# Fitting a helical minibinder to a diheme cytochrome c

The target, a diheme cytochrome c from Pseudomonadota, or possibly one domain of it: MTKLSKPLCALLLLAGLATQSAQADELRPAGHNATWQKECGTCHVAYPPSLLPAASWREMMNTLDRHFGTDASLEAAQAKEILNFLTANAGRRAALDRDGKPLQRITETNWFRHEHDEVPARLWKDARVKSPANCAACHQKAEAGDYSERSLRLPR

The starting design, an 87-residue minibinder with four helices: MRAEMMAQFSRELRAAKAAGDKKAQALVRQARSNFYNMYSILRRGGERAARAIRQMIEGMTDQPPELVAELLRIHDALFEEIMLELQ

Here is the predicted structure of the unmutated complex.
Amino acid sequence: MTKLSKPLCALLLLAGLATQSAQADELRPAGHNATWQKECGTCHVAYPPSLLPAASWREMMNTLDRHFGTDASLEAAQAKEILNFLTANAGRRAALDRDGKPLQRITETNWFRHEHDEVPARLWKDARVKSPANCAACHQKAEAGDYSERSLRLPR
Amino acid sequence: MRAEMMAQFSRELRAAKAAGDKKAQALVRQARSNFYNMYSILRRGGERAARAIRQMIEGMTDQPPELVAELLRIHDALFEEIMLELQ
């Protein structure tokens, strides 16, 4: 029997802790899935499916065991549900790397670079931001899917 | 705290896979899910949520005291990290 570490055993005590405000976050019409929100939003905000094309989502979901250096693999039924959701709501813009393979990093897409070209380069390296992938550092309601300028606040 | 726990979940999931231990794999995934549920509540609810969760953990008098203490440590460190990020 593989023994789990003390921190993981401690976290298992939280078995009944559910997100009771999840219903307010599901006011979005089409393009929401509870399994996707929970599993893809654990380490970072769950990125909107429209930010990558279907080929990119397929490649990402096929390589979750090495998801940017982390094993984020899921049970097969959950992974299938999430992939179906991502591909049904995927973006239409092509996103290919230099080798013609599907891009998996949203921040490397031409669309992302164009939309954020006004952000000073020093801000991407600010300790409060840490990386361009940290949408919530500036988009204060990114977890709710709100990327409007109304919710935008740059670190000072 | 988040980065540390992400690394820990990844290490333990890989170890459980190498051992062929599907029960351990499920438990690691559940611990990971519980951690991020707590994170989501804390980030959304701030100090009020932190007080409520802390009180709930302190009320786990039927659980091993060393695990409850560890859970409090994780909770407090995570909340402190969240507050620094929101400044």

The site has two main parts. One is the target's leucine-rich N-terminal helix, which lies against binder helices 1, 2 and 4 and also touches helix 3. The other is a more polar surface formed by target Lys38, Thr42, Cys43 and the loop from Gly69 to Glu75, met by binder helices 1 and 2.

All structures and binding effects here are computed, and none has been checked by experiment. Substitutions are always in the binder. Each mutant is made from the current lead and compared with it, beginning with the starting design.

## The edges of the site and the leucine-rich helix

What do Asp21Pro and Asn37Ala do together?

Prediction: The mutant comes out behind the current lead. Asp21, in the loop between binder helices 1 and 2, lies against target Met1 and Thr2 and hydrogen-bonds to both the backbone and side chain of Thr2. Asn37, on helix 2, only grazes target Leu17 and Lys38. Proline cannot make aspartate's side-chain bonds and restricts the loop, which may explain the decline. The mutant has no reliable pose, however, and either substitution could be responsible.

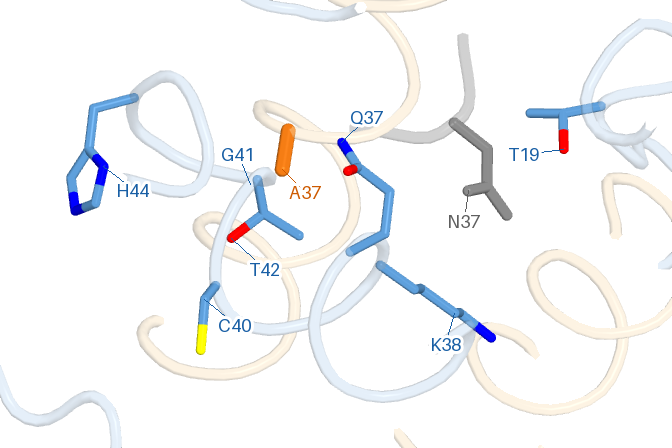
Asn37Ala is overlaid on the earlier pose, with the old side chain gray, the new one orange and target residues, including Gln37, Lys38 and Thr42, blue. The close-ups each come from a single predicted structure, whose polar contacts are dashed; the description keeps to bonds found in a majority of the models.

How does the binder respond to Arg2Asn, Lys17Glu and Glu66Asp?

Prediction: The trio is predicted to be harmless, with no real gain, so the lead stays. On helix 1, Arg2 hydrogen-bonds to the backbone of target Cys43, while Lys17 forms a salt bridge with target Asp71 and a hydrogen bond to Ser73. Neither replacement keeps a steady contact. On helix 4, the shorter Asp66 hardly reaches target Lys6, against which Glu66 rests. The pose shifts, and binder Leu13, Arg29 and Arg32 also lose contacts with target Asp71 or Ser73. The contacts do not explain why these losses cost so little.

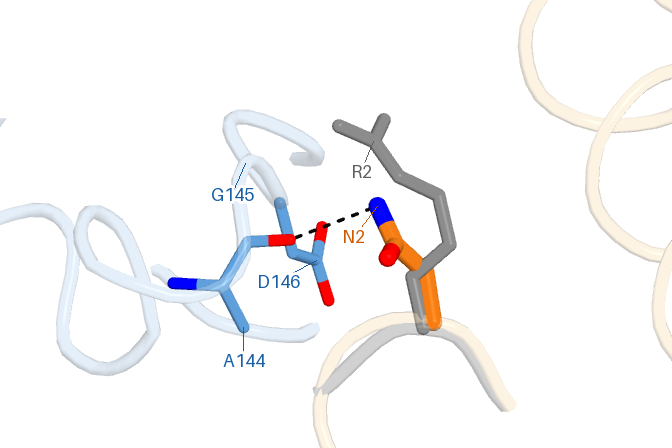
Arg2Asn is shown with target Ala144, Gly145 and Asp146, the old binder being overlaid on the new pose.

What follows from Arg29Trp with Tyr36Arg?

Prediction: This mutant finishes about level with the current lead and is not kept. Both positions are on helix 2. Arg29 hydrogen-bonds to target Ser73 and pairs with Glu75, and Tyr36 lies against target Thr42 and Cys43. The pair trades charge for a ring at one position and a ring for charge at the other. Its pose is too uncertain to show whether the effects cancel or are both small.

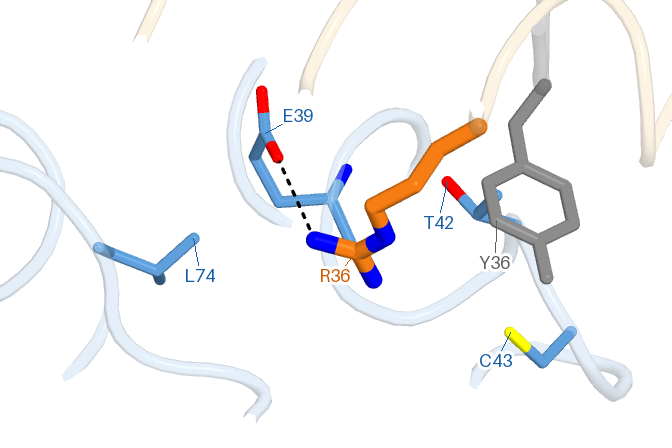
Tyr36Arg is shown with target Glu39, Thr42, Cys43 and Leu74.

How do Val28Phe and Phe35Tyr affect the design?

Prediction: Together they are predicted to be harmful. In the lead, these helix 2 residues make nonpolar contacts, Val28 with target Leu8 and Phe35 with target Leu11. A ring at 28 may crowd a space suited to valine, and a hydroxyl at 35 may lack a partner among the leucines. Both ideas are inferences, since the mutant yields no dependable pose.

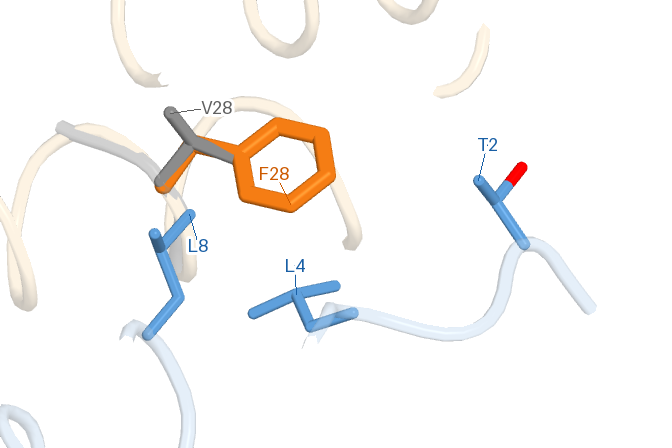
Val28Phe is overlaid on the earlier pose beside target Thr2, Leu4 and Leu8.

Where do Glu70Arg and Glu85Asn, both on helix 4, leave the binder?

Prediction: It falls behind in the prediction. Glu70 rests against target Lys6, Pro7 and Ala10, whereas Glu85 has no lasting contact with the target. Arginine at 70 would put a positive charge near Lys6, making it the likelier cause, but the mutant's placement is uncertain and position 85 cannot be ruled out.

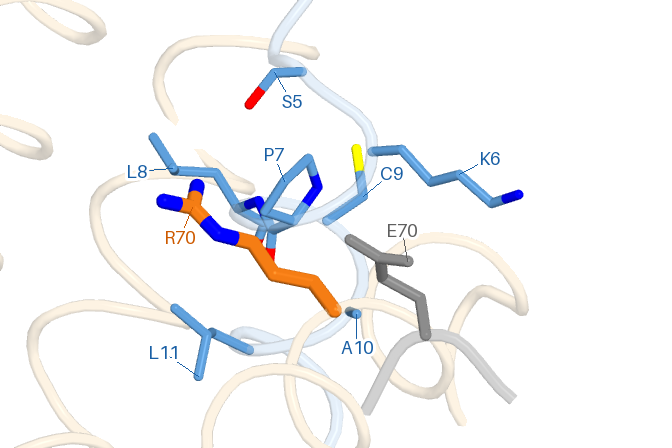
Glu70Arg is overlaid on the earlier pose beside the target stretch from Ser5 to Leu11.

What does Arg2Lys do alone?

Prediction: It is predicted to make little difference, and the lead is retained. Arg2 touches target Cys43 and bonds to its backbone. Lysine keeps the charge and much of the reach, though no trustworthy pose shows whether it keeps the bond. Since the mutant containing Asn2 also comes out level, this position seems to tolerate change.

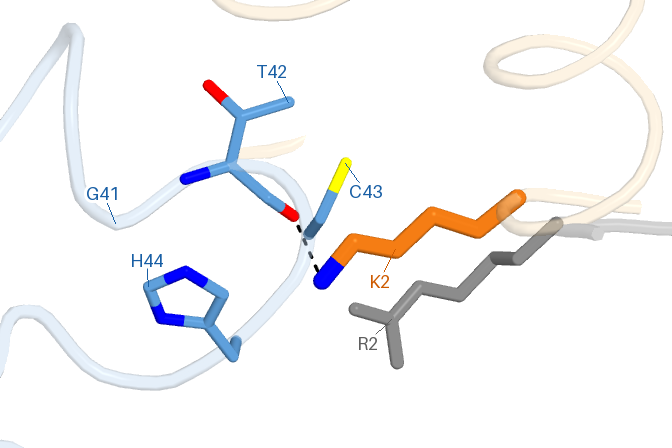
Arg2Lys is shown with target Gly41, Thr42, Cys43 and His44.

## Along the target helix and around its Lys38

What is the combined effect of Tyr36His, Ser40Arg and Leu71Asp?

Prediction: The mutant comes out far ahead and becomes the current lead. Where Tyr36 lies against target Thr42 and Cys43, His36 meets Lys38, Glu39 and Thr42 and hydrogen-bonds to Thr42. One turn along helix 2, Ser40 has no steady partner, but Arg40 forms a salt bridge with target Asp25 and lies against Gln37 and Lys38, despite the like charge of target Arg28 nearby.

On helix 4, binder Leu71 touches target Ala10, Leu11, Leu13 and Leu14. Binder Asp71 keeps the packing with Ala10 and Leu14 and hydrogen-bonds to the backbone of Leu11. Elsewhere, binder Asn37 settles against target Leu17 and Ser21, and Ile53 against Leu17, while Arg2 and Arg32 lose their bonds to the backbone of target Cys43 and Asp71, respectively. The new polar contacts plausibly outweigh the losses, but no single substitution can claim the gain.

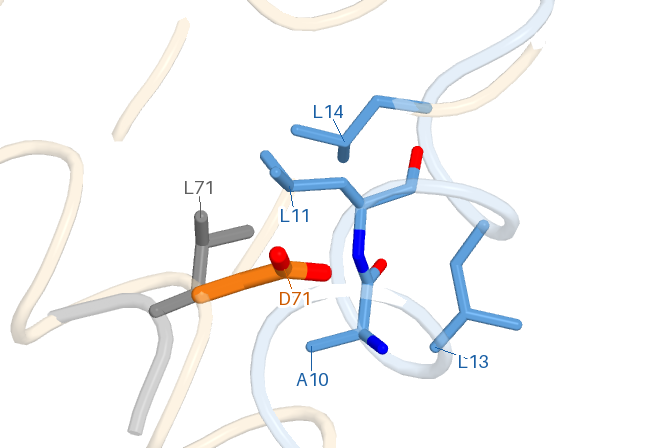
Leu71Asp is shown with target Ala10, Leu11, Leu13 and Leu14.

What happens with Met6Ile, Glu12Leu and Gln30Glu?

Prediction: The result lands far behind the new lead. On helix 1, Met6 touches target Thr42 and Cys43, and Glu12 hydrogen-bonds to the backbone and side chain of target Ser5 while lying against Leu8. Gln30, on helix 2, rests on target Leu12. Leucine cannot reproduce the Ser5 bonds, Glu30 brings a charge beside a leucine, and isoleucine changes the shape at 6. Any of these could contribute, and no clear pose emerges to distinguish them.

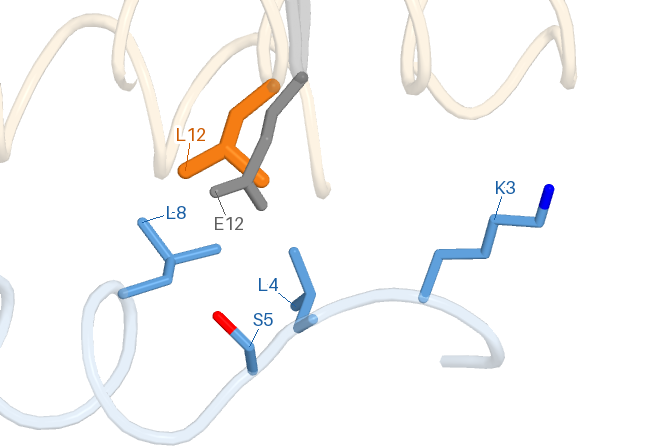
Glu12Leu is shown with target Lys3, Leu4, Ser5 and Leu8.

How does Ile41Arg fare by itself?

Prediction: This single substitution is predicted to be very harmful. Ile41, on helix 2, fits against target Leu17, Gln20 and Ser21, and with arginine there the binder cannot be placed reliably. The likely reason is that a long, charged side chain suits this spot poorly, as it offers no acidic partner.

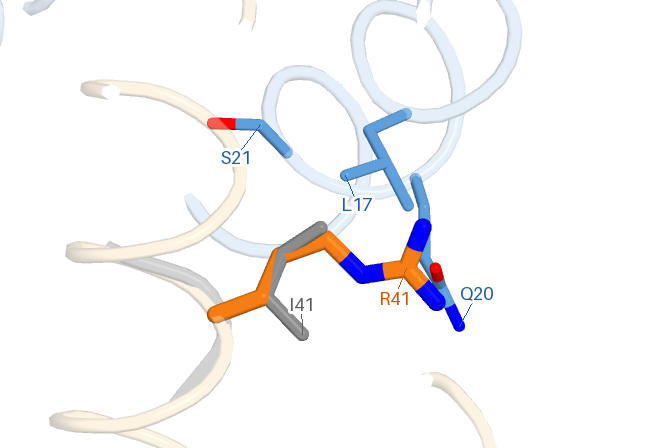
Ile41Arg is overlaid on the earlier pose beside target Leu17, Gln20 and Ser21.

What does Ile53Leu change?

Prediction: The mutant is essentially tied with the current lead, which stays. Ile53, on helix 3, lies against target Leu17, while Leu53 only brushes it, and binder Met38 loses its packing with target Leu14 and Leu17. The two isomers are similarly hydrophobic, and this loosening appears tolerable.

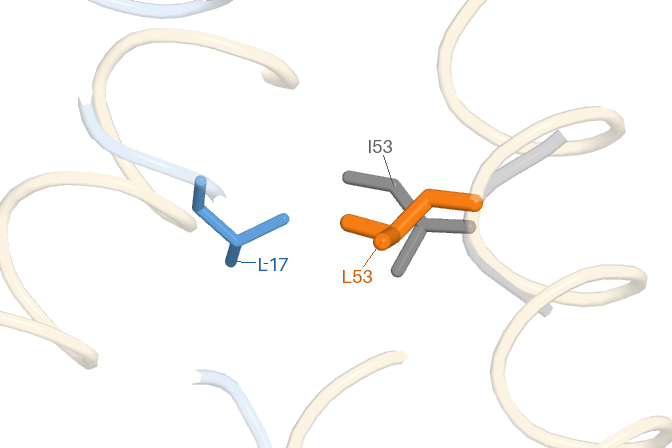
Ile53Leu is shown with target Leu17.

What comes of Met56Trp with Asp71Arg?

Prediction: The pair puts the design far behind in the prediction. Met56, on helix 3, also touches target Leu17, and binder Asp71 sits against target Ala10 and Leu14, bonded to the Leu11 backbone. Both replacements are much larger, and arginine reverses the charge. Crowding against the target helix is a reasonable guess, though there is no firm pose to confirm it.

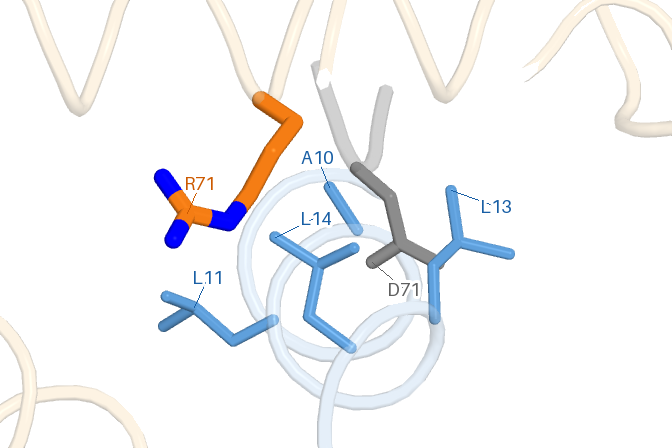
Asp71Arg is shown with target Ala10, Leu11, Leu13 and Leu14.

What is the effect of Asn37Asp?

Prediction: It is predicted to be helpful, and this mutant takes over as the current lead. Asn37 lies against target Leu17 and Ser21 and hydrogen-bonds to Lys38. Asp37 keeps that packing, extends it to Ala18 and Lys38, hydrogen-bonds to Ser21 and forms a salt bridge with Lys38. As the only substitution, it earns the credit, probably because it adds a complementary charge with almost no change of shape.

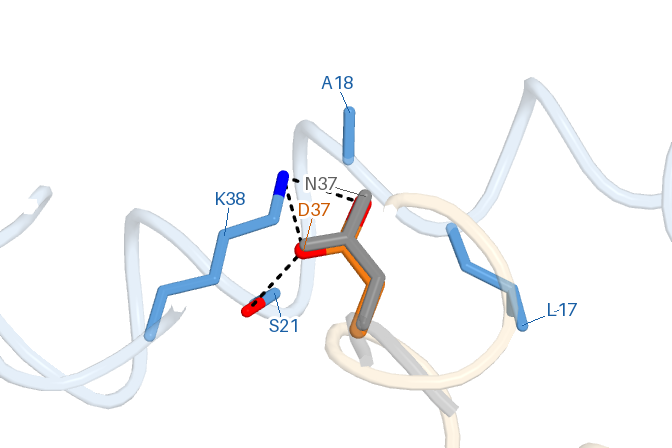
Asn37Asp is shown with target Leu17, Ala18, Ser21 and Lys38.

How does the design take His36Asp, Ile41Ala and Ile74Leu?

Prediction: It comes out far behind, and its pose is unresolved. In the lead, His36 bonds to target Thr42 and touches Lys38 and Glu39, so aspartate could be repelled by Glu39. Alanine would remove much of Ile41's packing against target Leu17, Gln20 and Ser21. Leucine reshapes Ile74, the helix 4 residue against target Pro7 and Leu11. The result fits the earlier sensitivity of position 41 without isolating it.

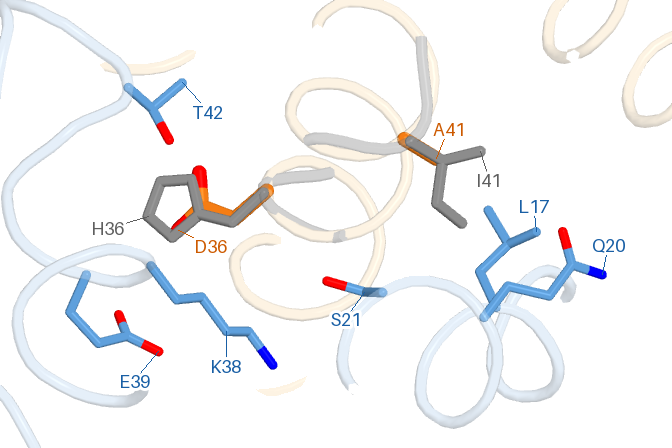
His36Asp and Ile41Ala are overlaid on the earlier pose beside target Leu17, Gln20, Ser21, Lys38, Glu39 and Thr42.

What do Lys23Val, Arg40Ser and Asp71Leu do in combination?

Prediction: They are predicted to be harmful, so the lead holds. On helix 2, Val23 touches target Met1, where Lys23 now has no steady contact. The other substitutions restore starting residues. Ser40 gives up the salt bridge to target Asp25 and the packing with Lys38. Binder Leu71 regains packing with target Leu11 and Leu13 but loses the backbone bond. Binder Asp37 and Ile41 also lose hold of target Ser21. This suggests that Arg40, binder Asp71 or both matter more than the added nonpolar contact, although Val23 could share the blame.

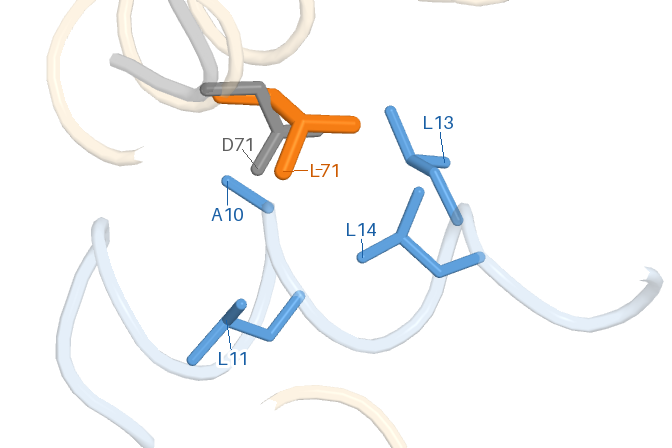
Asp71Leu is shown with target Ala10, Leu11, Leu13 and Leu14.

## The target loops around Thr42 and Leu74

What results from Met6His with Arg29Phe?

Prediction: The mutant comes out ahead and becomes the current lead. His6 touches target Thr42 and Cys43, as Met6 does. Phe29 keeps Arg29's packing against target Leu74 and Glu75 but gives up the hydrogen bonds to Ser73 and the salt bridge with Glu75. Binder His36 trades its bond to target Thr42 for bonds to Glu39 and the Lys38 backbone. A ring may suit Leu74, or the rearranged His36 may help, but the contacts do not settle which substitution brings the gain.

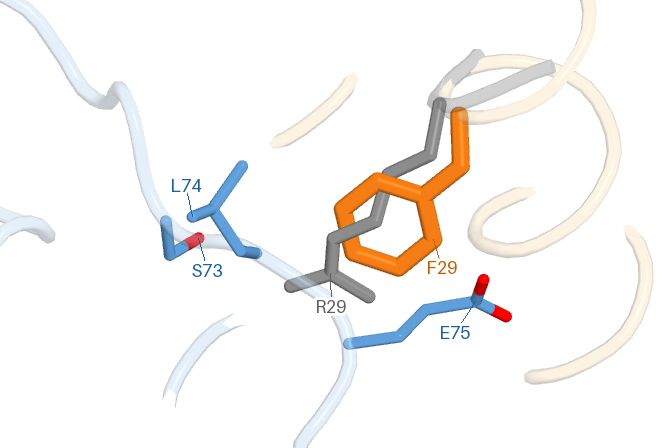
Arg29Phe is shown with target Ser73, Leu74 and Glu75.

## The whole interface

The best design carries Met6His, Arg29Phe, Tyr36His, Asn37Asp, Ser40Arg and Leu71Asp. It comes out far ahead of the start in the prediction, and its modelled interface is confident.

Its sequence: MRAEMHAQFSRELRAAKAAGDKKAQALVFQARSNFHDMYRILRRGGERAARAIRQMIEGMTDQPPELVAEDLRIHDALFEEIMLELQ

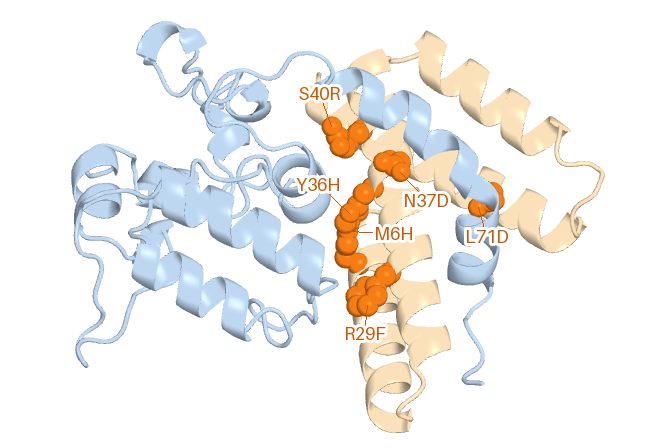
The final complex is shown with the target pale blue, the binder pale orange and the side chains that differ from the start as orange spheres.

The predictions favor a close, mostly nonpolar fit along the target's N-terminal helix. Binder Phe9, Val28, Phe35 and Ile74 cover target Pro7, Leu8 and Leu11, while Met38, Ile41, Ile53 and Met56 surround Leu17. The evidence is clearest at 41, where isoleucine is strongly preferred to arginine. Position 53 accepts leucine too.

Around that core, they favor polar side chains with specific partners. The best supported is Asp37, which links target Ser21 and Lys38. His36 beside target Glu39, Arg40 paired with target Asp25, and binder Asp71 at the Leu11 backbone are favored as a group, as are His6 and Phe29 against the target loops. Glu12 and Asp21, bonded to target Ser5 and Thr2, appear worth keeping, while position 2 looks permissive.

Besides arginine at 41, the predictions discourage added bulk at 28, 56 or 71, a hydroxyl at 35, alanine at 41, an acid at 36 and a positive charge at 70. These cautions are less certain, because each comes from a mutant with several substitutions and no reliable pose.